Substitutions in a minibinder against a DUF669 domain-containing protein

The binder covered a patch of β-strands and adjoining loops on a DUF669 domain-containing protein from Flavobacteriales. The strands presented aliphatic and aromatic side chains, and the loops added charged and polar groups. The binder had 71 residues in three helices and met this surface through helix 3 and the preceding loop. All structures and binding outcomes described here were computed, and none was measured.

Target sequence, possibly one domain of the protein: MKNSQTTLVNVKELPNLHLVEASPRELSSEYWTPETPGEYKVGVVLSLKEESYTDDKTGESILLPCIIMLSQNEDQTFSTIRNGSKRLYATIESAIESGELMVESTAVRITFLGKMKNKTNQFLSDKWSVKPLIY

Starting binder sequence: QEAEMIEEIRERMRRFRGGEHFDADEFVDEIRRELAKLPEGTPASLELRFLLALFKGMRRRRRQIQRRRRQ

This is the structural model for those sequences.
Amino acid sequence: MKNSQTTLVNVKELPNLHLVEASPRELSSEYWTPETPGEYKVGVVLSLKEESYTDDKTGESILLPCIIMLSQNEDQTFSTIRNGSKRLYATIESAIESGELMVESTAVRITFLGKMKNKTNQFLSDKWSVKPLIY
Amino acid sequence: QEAEMIEEIRERMRRFRGGEHFDADEFVDEIRRELAKLPEGTPASLELRFLLALFKGMRRRRRQIQRRRRQ
Repeated sequence: MKNSQTTLVNVKELPNLHLVEASPRELSSEYWTPETPGEYKVGVVLSLKEESYTDDKTGESILLPCIIMLSQNEDQTFSTIRNGSKRLYATIESAIESGELMVESTAVRITFLGKMKNKTNQFLSDKWSVKPLIY
Repeated sequence: QEAEMIEEIRERMRRFRGGEHFDADEFVDEIRRELAKLPEGTPASLELRFLLALFKGMRRRRRQIQRRRRQ
């Protein structure tokens, strides 16, 4: 049997936020932006979003892709991560449309393969591997 | 209490993977009801979402194996 701790509330005093307990809910999620070819994550895609922001200097509104994924970490904890690659977004979107990947269901390994020159221009683009997992 | 519920779900999934038959739709609904009780973004909620996804994959694989055995 555990004794619950009783906390007196004095309505005339403001709480000292340095001493209070935090909710275990983490409101932020980290971007996964791999730099080394072969870097990978395993998990399930939660959603695809396009987020707009306005460049303060130009006033232009730009849509940016955002892939949200529930990843299993190597220590078997779980994290929500984000990735902003247009190429990865397009690959995942196509896989969803074809039924090969189901959001919140299909476990995948997503591997960054490095940056390679585009065939149609001289810019570099990131390359990805997305493979459904078998278990 | 959350840890006990999650472990029970894991055990039922192990039995399912081992071939036990039960109402898979009802199990999915049960997991969803438990998930709805948890605050979003907590470790327990993330784990339960992941287990739900894994179970859906296990169902698909079982159906695939059953089709192969019929052919």

Each step introduced substitutions into the working design, meaning the best design up to that point, and was judged against it. Substitutions were always in the binder.

Step 1. The Glu47Tyr/Arg61Trp variant was predicted to bind far less strongly than the starting design. Binder Glu47 had rested against target Phe78, while Arg61 only grazed target Ile134 and Tyr135. The variant could not be placed reliably on the target, so neither new aromatic ring could be singled out as the cause.

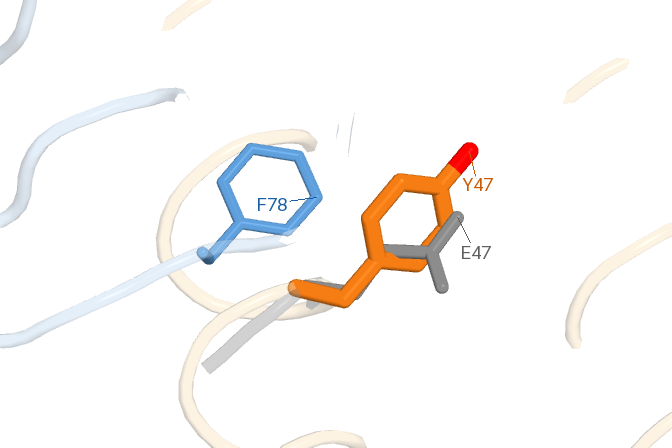
Glu47Tyr beside target Phe78, with the old side chain in gray, the new one in orange and the target in blue. Here and below, any dashes link polar atoms that lie close in one sampled model; a bond that most other predictions lack is treated as absent in the text.

Step 2. With Phe50Asp/Arg61Lys, the binder was expected to bind much worse. Binder Phe50 had lain against target Leu70, Gln72 and Phe78, and no dependable complex emerged for the variant. Putting a carboxylate on this largely nonpolar patch was probably more costly than the conservative exchange at peripheral position 61.

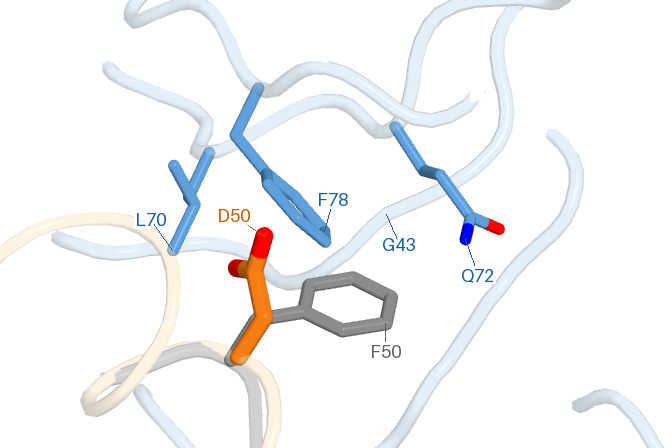
Phe50Asp with target Gly43, Leu70, Gln72 and Phe78.

Step 3. Adding Leu46Ile/Glu47Trp/Arg49Gly/Phe50Met made modelled binding far weaker. Binder Leu46, Glu47 and Phe50 had all contacted target Phe78, and Arg49 had formed a salt bridge with target Glu104. The variant's position was uncertain. Glycine could not supply that charge and tends to destabilize helices, but the reshaped packing may have mattered as much.

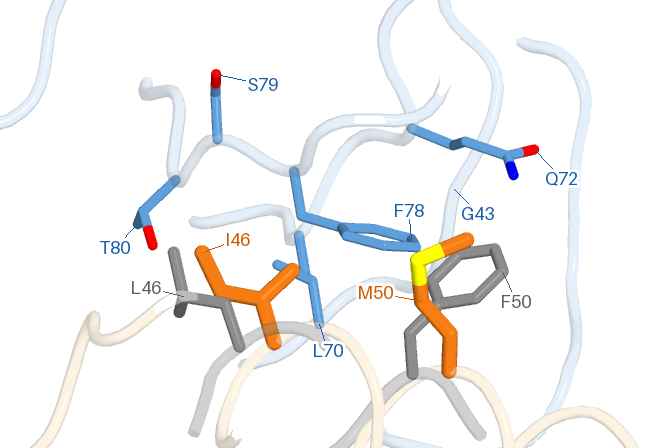
Phe50Met and Leu46Ile near target Leu70, Gln72, Phe78 and Thr80.

Step 4. For Gly18Ala/Ile31Met, the prediction was improved binding, and the pair entered the working design. Neither position, in helices 1 and 2 respectively, made lasting contact with the target before or after, so contacts did not explain the gain. Alanine favors a helix more than glycine does and may have steadied the fold.

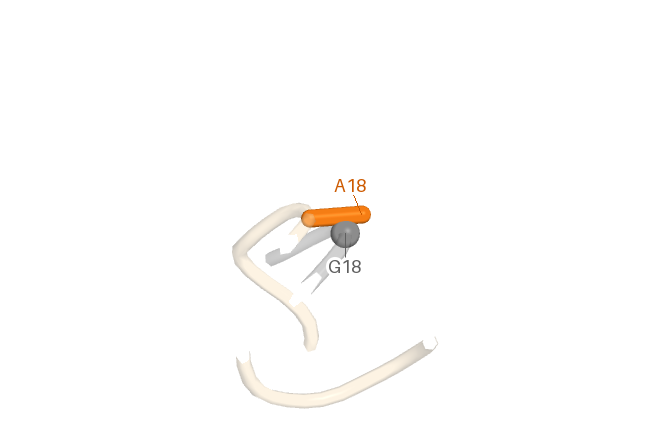
Gly18Ala in the binder, with no target residue near enough to be drawn.

Step 5. Relative to the working design, Arg14Glu/Arg17Lys/Val28Ile/Lys56Arg strengthened the predicted association, and all four were kept. Like the lysine before it, binder Arg56 lay against target Ser105, but it also hydrogen-bonded to the backbone of target Glu104. Binder Ala53 exchanged its contact with Ser105 for one with Glu104. Positions 14 and 28 stayed off the interface, and position 17 still only brushed target Tyr135. Arginine's longer reach toward the loop backbone was a plausible source of the gain, though it was not tested alone.

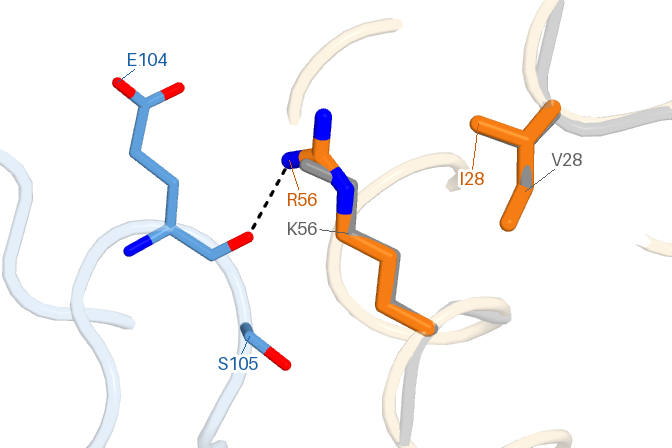
Lys56Arg and Val28Ile, shown with target Glu104 and Ser105.

Step 6. Predicted affinity for the Glu40Asn/Leu46Ile variant fell sharply. From the binder's loop, Glu40 had held target Arg25 through a salt bridge and a backbone hydrogen bond, while binder Leu46 covered target Leu70 and Phe78. No reliable arrangement was found afterward. The lost charge or isoleucine's branching near the backbone could have been responsible.

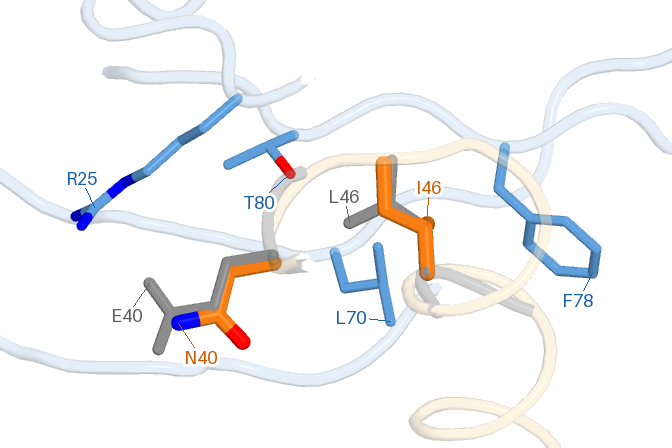
Leu46Ile and Glu40Asn with target Arg25, Leu70, Phe78 and Thr80.

Step 7. The Ala53Val/Leu54Val variant was computed to bind much less strongly than the working design. Binder Ala53 had sat against target Val44 and Glu104, and Leu54 had met target Tyr135 through packing and a backbone hydrogen bond. The new contacts were unresolved. Adjacent β-branched residues may have strained helix 3 as well as changing its fit.

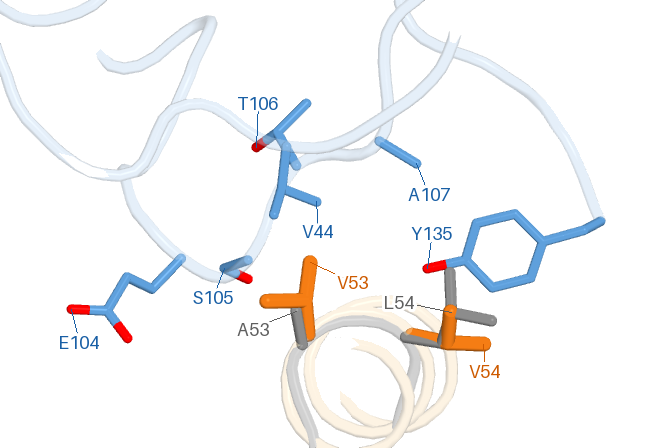
Ala53Val and Leu54Val near target Val44, Glu104, Ser105 and Tyr135.

Step 8. Once Arg49Met/Leu54Ala/Arg61Leu was introduced, the binder was predicted to bind far worse. Binder Arg49 had lain along target Leu46 and Leu70 while pairing with Glu104; Leu54 and, marginally, Arg61 had touched target Tyr135. The variant had no well-defined placement. Methionine could mimic arginine's nonpolar stem but not its charge, and alanine presumably offered the tyrosine less surface.

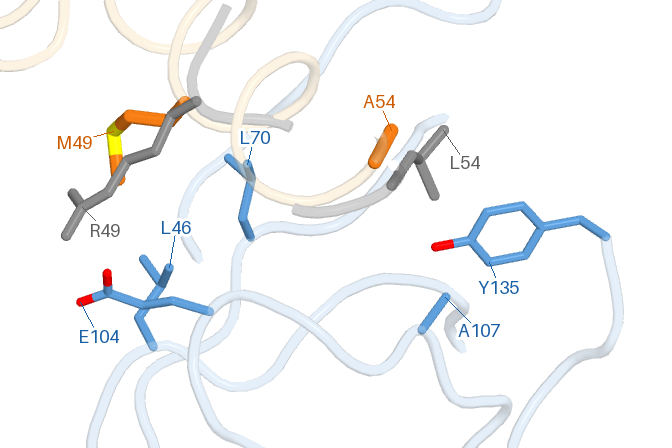
Arg49Met and Leu54Ala with target Leu46, Leu70, Glu104 and Tyr135.

Step 9. Adding Arg10Lys/Glu40Leu/Arg56Ala was expected to make binding weaker. Binder Leu40 kept the backbone hydrogen bond to target Arg25 but lost the salt bridge. Ala56 still touched target Ser105 but no longer bonded to the Glu104 backbone, and position 10 lost a faint contact with target Phe78. Binder Arg32 picked up the Glu104 backbone, and Arg60 moved its hydrogen bond from Ser105 to the backbone of target Gly99. These replacements apparently did not make up for the lost polar contacts.

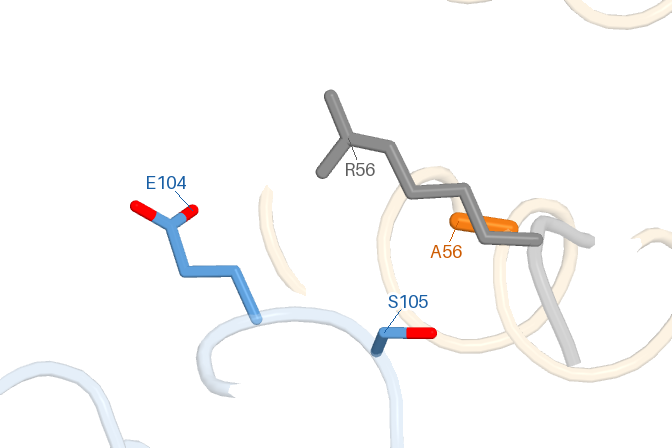
Arg56Ala beside target Glu104 and Ser105.

Step 10. The computed result for Ala53Ile/Leu54Ile/Arg60His was severely impaired binding. Binder Arg60 had leaned on target Met102 and hydrogen-bonded to Ser105, a span that histidine might not cover. The isoleucines put β-branched side chains at the positions that had faced target Val44 and Tyr135. Without a trustworthy complex, both explanations remained tentative.

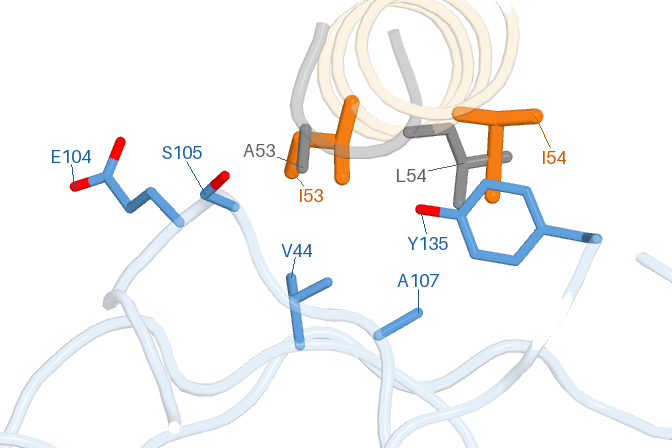
Ala53Ile and Leu54Ile with target Val44, Glu104, Ser105 and Tyr135.

Step 11. Compared with the working design, Leu46Phe/Glu47Asp/Met58Arg greatly weakened the modelled association. Binder Leu46 and Glu47 had both rested on target Phe78, and Met58 on target Tyr135. The variant's binding mode was unclear. A bulkier ring, a shorter acid and a new charge may have disturbed packing at both ends of the contact face.

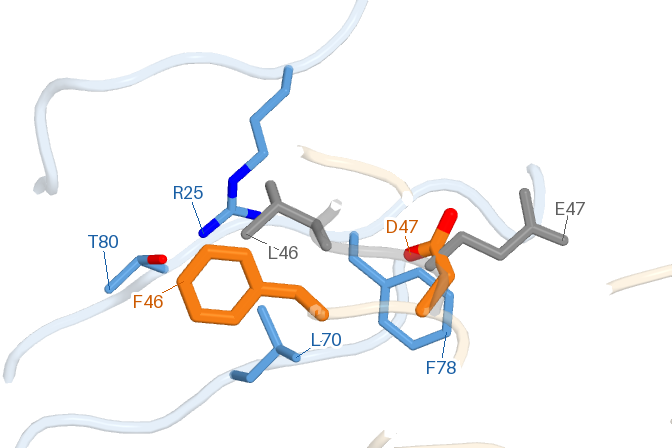
Leu46Phe and Glu47Asp near target Arg25, Leu70, Phe78 and Thr80.

Step 12. For Arg49Asn/Ala53Tyr/Leu54Trp, predicted affinity dropped steeply. Asparagine removed the charge that had paired with target Glu104, and large rings replaced the side chains against target Val44 and Tyr135. No new contacts could be assigned with confidence, but the rings may have held helix 3 away from the surface.

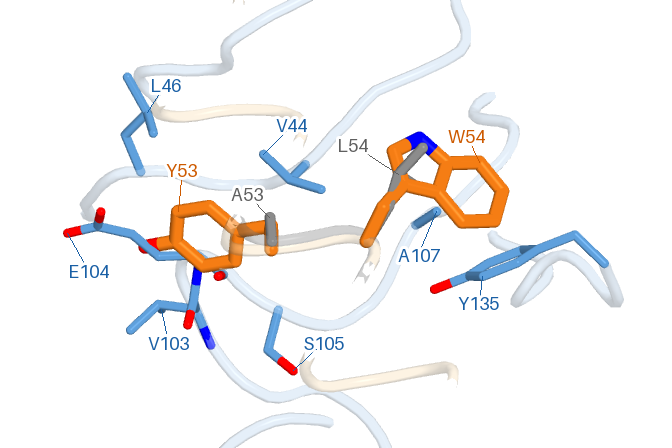
Ala53Tyr and Leu54Trp with target Val44, Leu46, Glu104 and Tyr135.

Step 13. The Glu40Arg/Ala53Thr variant bound far less strongly in the prediction. Its orientation on the target was uncertain. Reversing the charge at binder position 40 probably turned attraction to target Arg25 into repulsion, while threonine added a branch and a hydroxyl where only a methyl group had met target Val44 and Glu104.

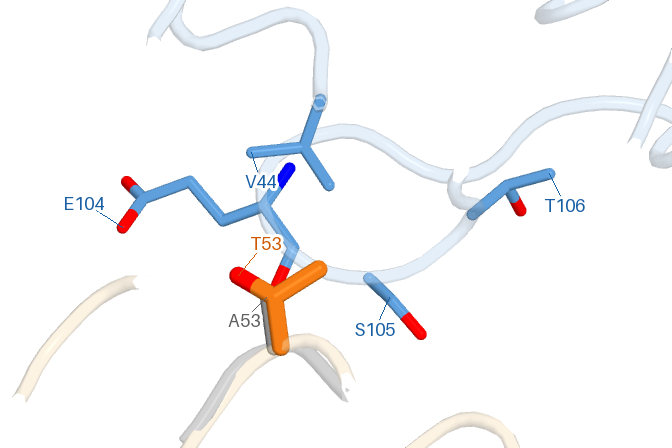
Ala53Thr with target Val44, Glu104, Ser105 and Thr106.

Step 14. With Lys17Phe/Ala53Leu, the binder was expected to bind much worse. No credible complex was obtained. Binder Lys17 had only skimmed target Tyr135, whereas Ala53 lay directly against target Val44 and Glu104. Since leucine suits helices well, excess size at position 53 was a reasonable explanation, although Phe17 may have contributed.

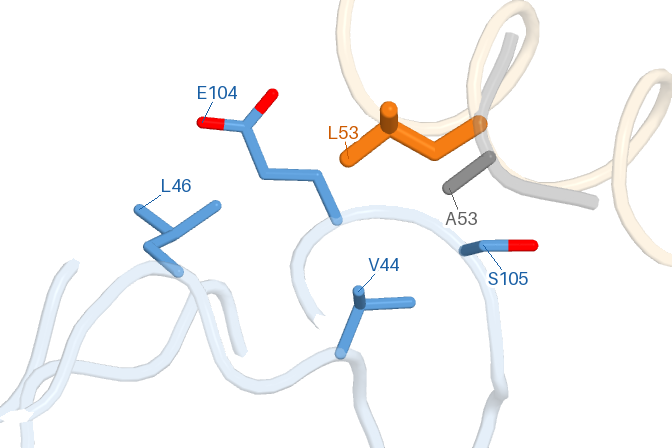
Ala53Leu beside target Val44, Leu46, Glu104 and Ser105.

Step 15. Adding Ala24Pro/Thr42Ser/Leu51Asn made predicted binding tighter, and all three were carried forward. Binder Thr42 had by then come to rest on target Pro24, and serine gave up that contact. Positions 24 and 51 of the binder had no persistent target contact in either form. The contacts therefore left the gain unexplained; an effect on the binder's own conformation was possible.

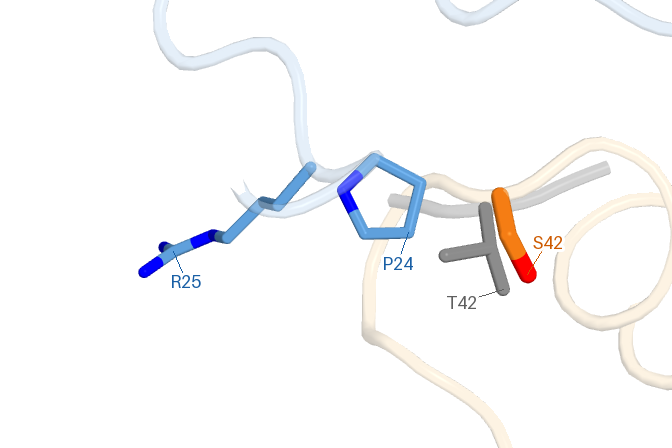
Thr42Ser with target Pro24 and Arg25.

Step 16. Relative to the new working design, Leu46Phe/Arg49Tyr/Ala53Leu/Met58Ile greatly weakened the computed association. The binder shifted, and its Phe46 reached target Pro24 and Arg25 as well as Leu70 and Phe78. Tyr49 left target Leu46 and Glu104 to lie against Pro24 and Leu70 and hydrogen-bond to Arg25. Binder positions 53 and 58 kept their partners. The salt bridges from Arg49 and Glu40 disappeared, however, and Arg60 traded target Ser105 for the Gly99 backbone. Extra packing seemed a poor replacement for charge pairing.

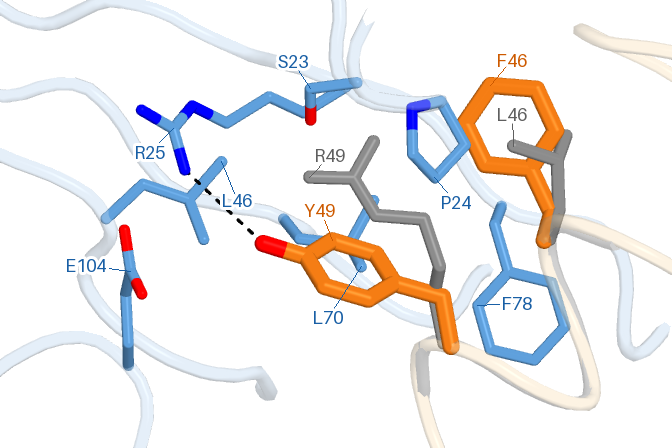
Leu46Phe and Arg49Tyr among target Pro24, Arg25, Leu46, Leu70, Phe78 and Glu104.

Step 17. Predicted affinity for Gly41Glu/Ala53Asn went down by a large margin. Binder Glu41 settled against target Arg25, which glycine had hardly reached, but the neighboring Glu40 salt bridge was lost. Asn53 retained alanine's contacts with target Val44 and Glu104. Binder Arg56 gained packing against Glu104 and Met58 a backbone hydrogen bond to target Tyr135, while Arg60 again switched from target Ser105 to Gly99. Both the loop and helix 3 appeared to have been disturbed.

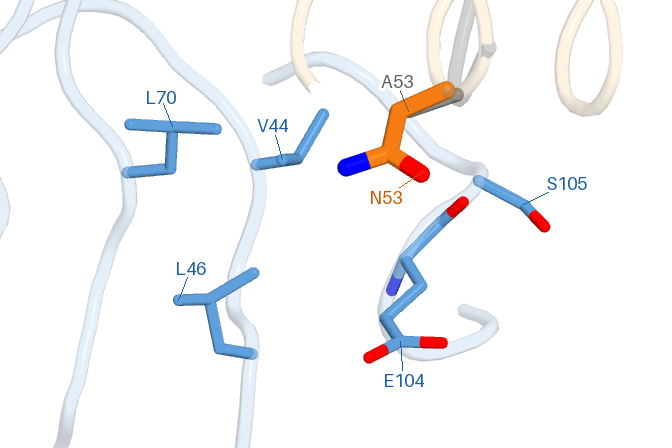
Ala53Asn with target Val44, Leu46, Leu70, Glu104 and Ser105.

Step 18. The Pro39Met/Ala53Asn variant was predicted to bind less strongly than the working design. Binder position 39 moved from target Pro24 to Arg25, and Glu40 kept its salt bridge while regaining a backbone hydrogen bond to Arg25. Binder Asn53, Arg56 and Arg60 behaved as in step 17, suggesting that the larger, polar side chain at 53 altered how the helix sat. The surviving salt bridge may explain the smaller loss.

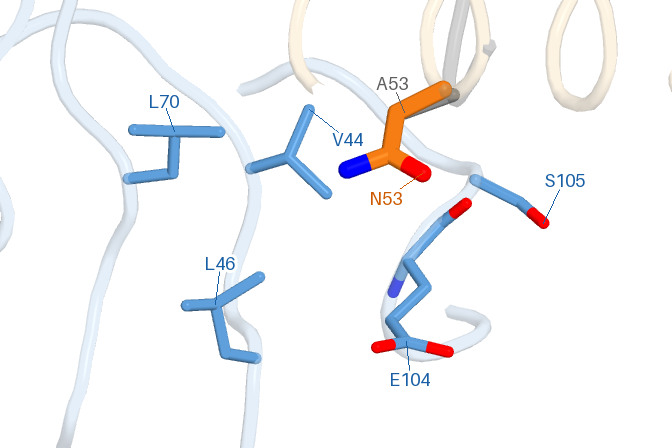
Ala53Asn near target Val44, Leu46, Leu70, Glu104 and Ser105.

Step 19. With Gly57Gln/Arg59Lys, the modelled binder bound far worse. Binder Gly57 had lightly touched target Ser105 and Tyr135, and glutamine lay against Tyr135; position 59 remained off the interface. Target Ser105 lost its contact with binder Arg56 and gained one with Ala53. These modest changes did not readily explain so large a loss, although position 57 may have had little room for a side chain.

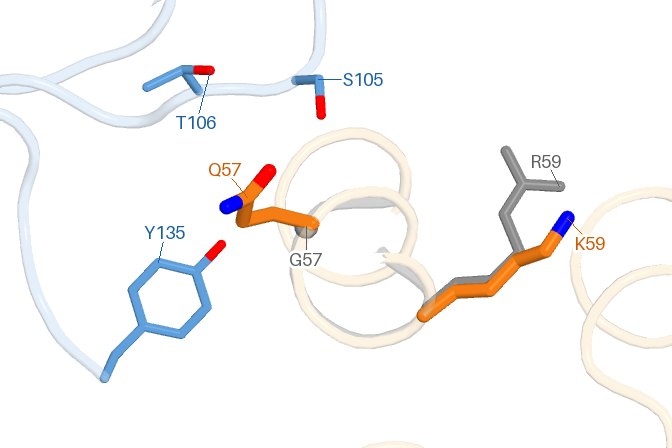
Gly57Gln and Arg59Lys with target Ser105, Thr106 and Tyr135.

The best design overall was that of step 15, which combined Gly18Ala/Ile31Met, Arg14Glu/Arg17Lys/Val28Ile/Lys56Arg and Ala24Pro/Thr42Ser/Leu51Asn. It was predicted to bind far better than the starting design, and its interface was modelled with confidence.

Final binder sequence: QEAEMIEEIRERMERFKAGEHFDPDEFIDEMRRELAKLPEGSPASLELRFNLALFRGMRRRRRQIQRRRRQ

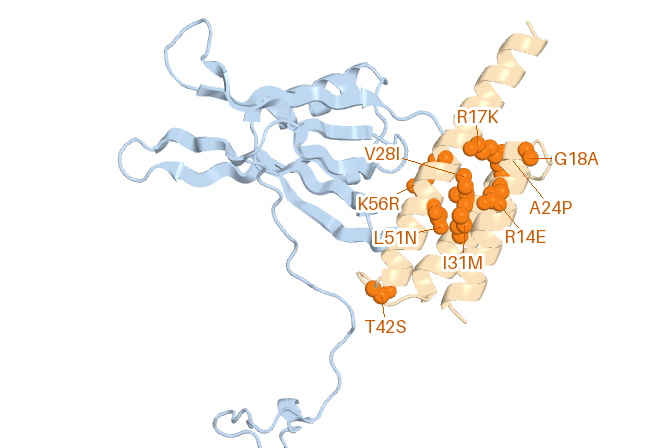
The final complex, with the target in pale blue, the binder in pale orange and side chains that differ from the start as orange spheres.

The predictions favored conserving the contact face of helix 3, and most retained substitutions lay away from it. Because substitutions always came in groups, preferences at single positions were inferences. The favored nonpolar contacts came from binder Leu46 and aromatic Phe50 on target Leu70 and Phe78, with Glu47 alongside, and from Leu54 and Met58 on target Tyr135. Small residues were preferred between them: alanine at binder position 53, where every variant with a larger side chain fared worse, and, on thinner evidence, glycine at 57.

Around this packing, the predictions favored an acid at binder position 40 for target Arg25, and arginines at 49 for the Glu104 carboxylate, at 56 for the Glu104 backbone and at 60 for Met102 and Ser105 of the target. They argued against removing or reversing those charges, placing charge at binder position 50 or 58, and introducing β-branched or large aromatic side chains at 46, 53 or 54.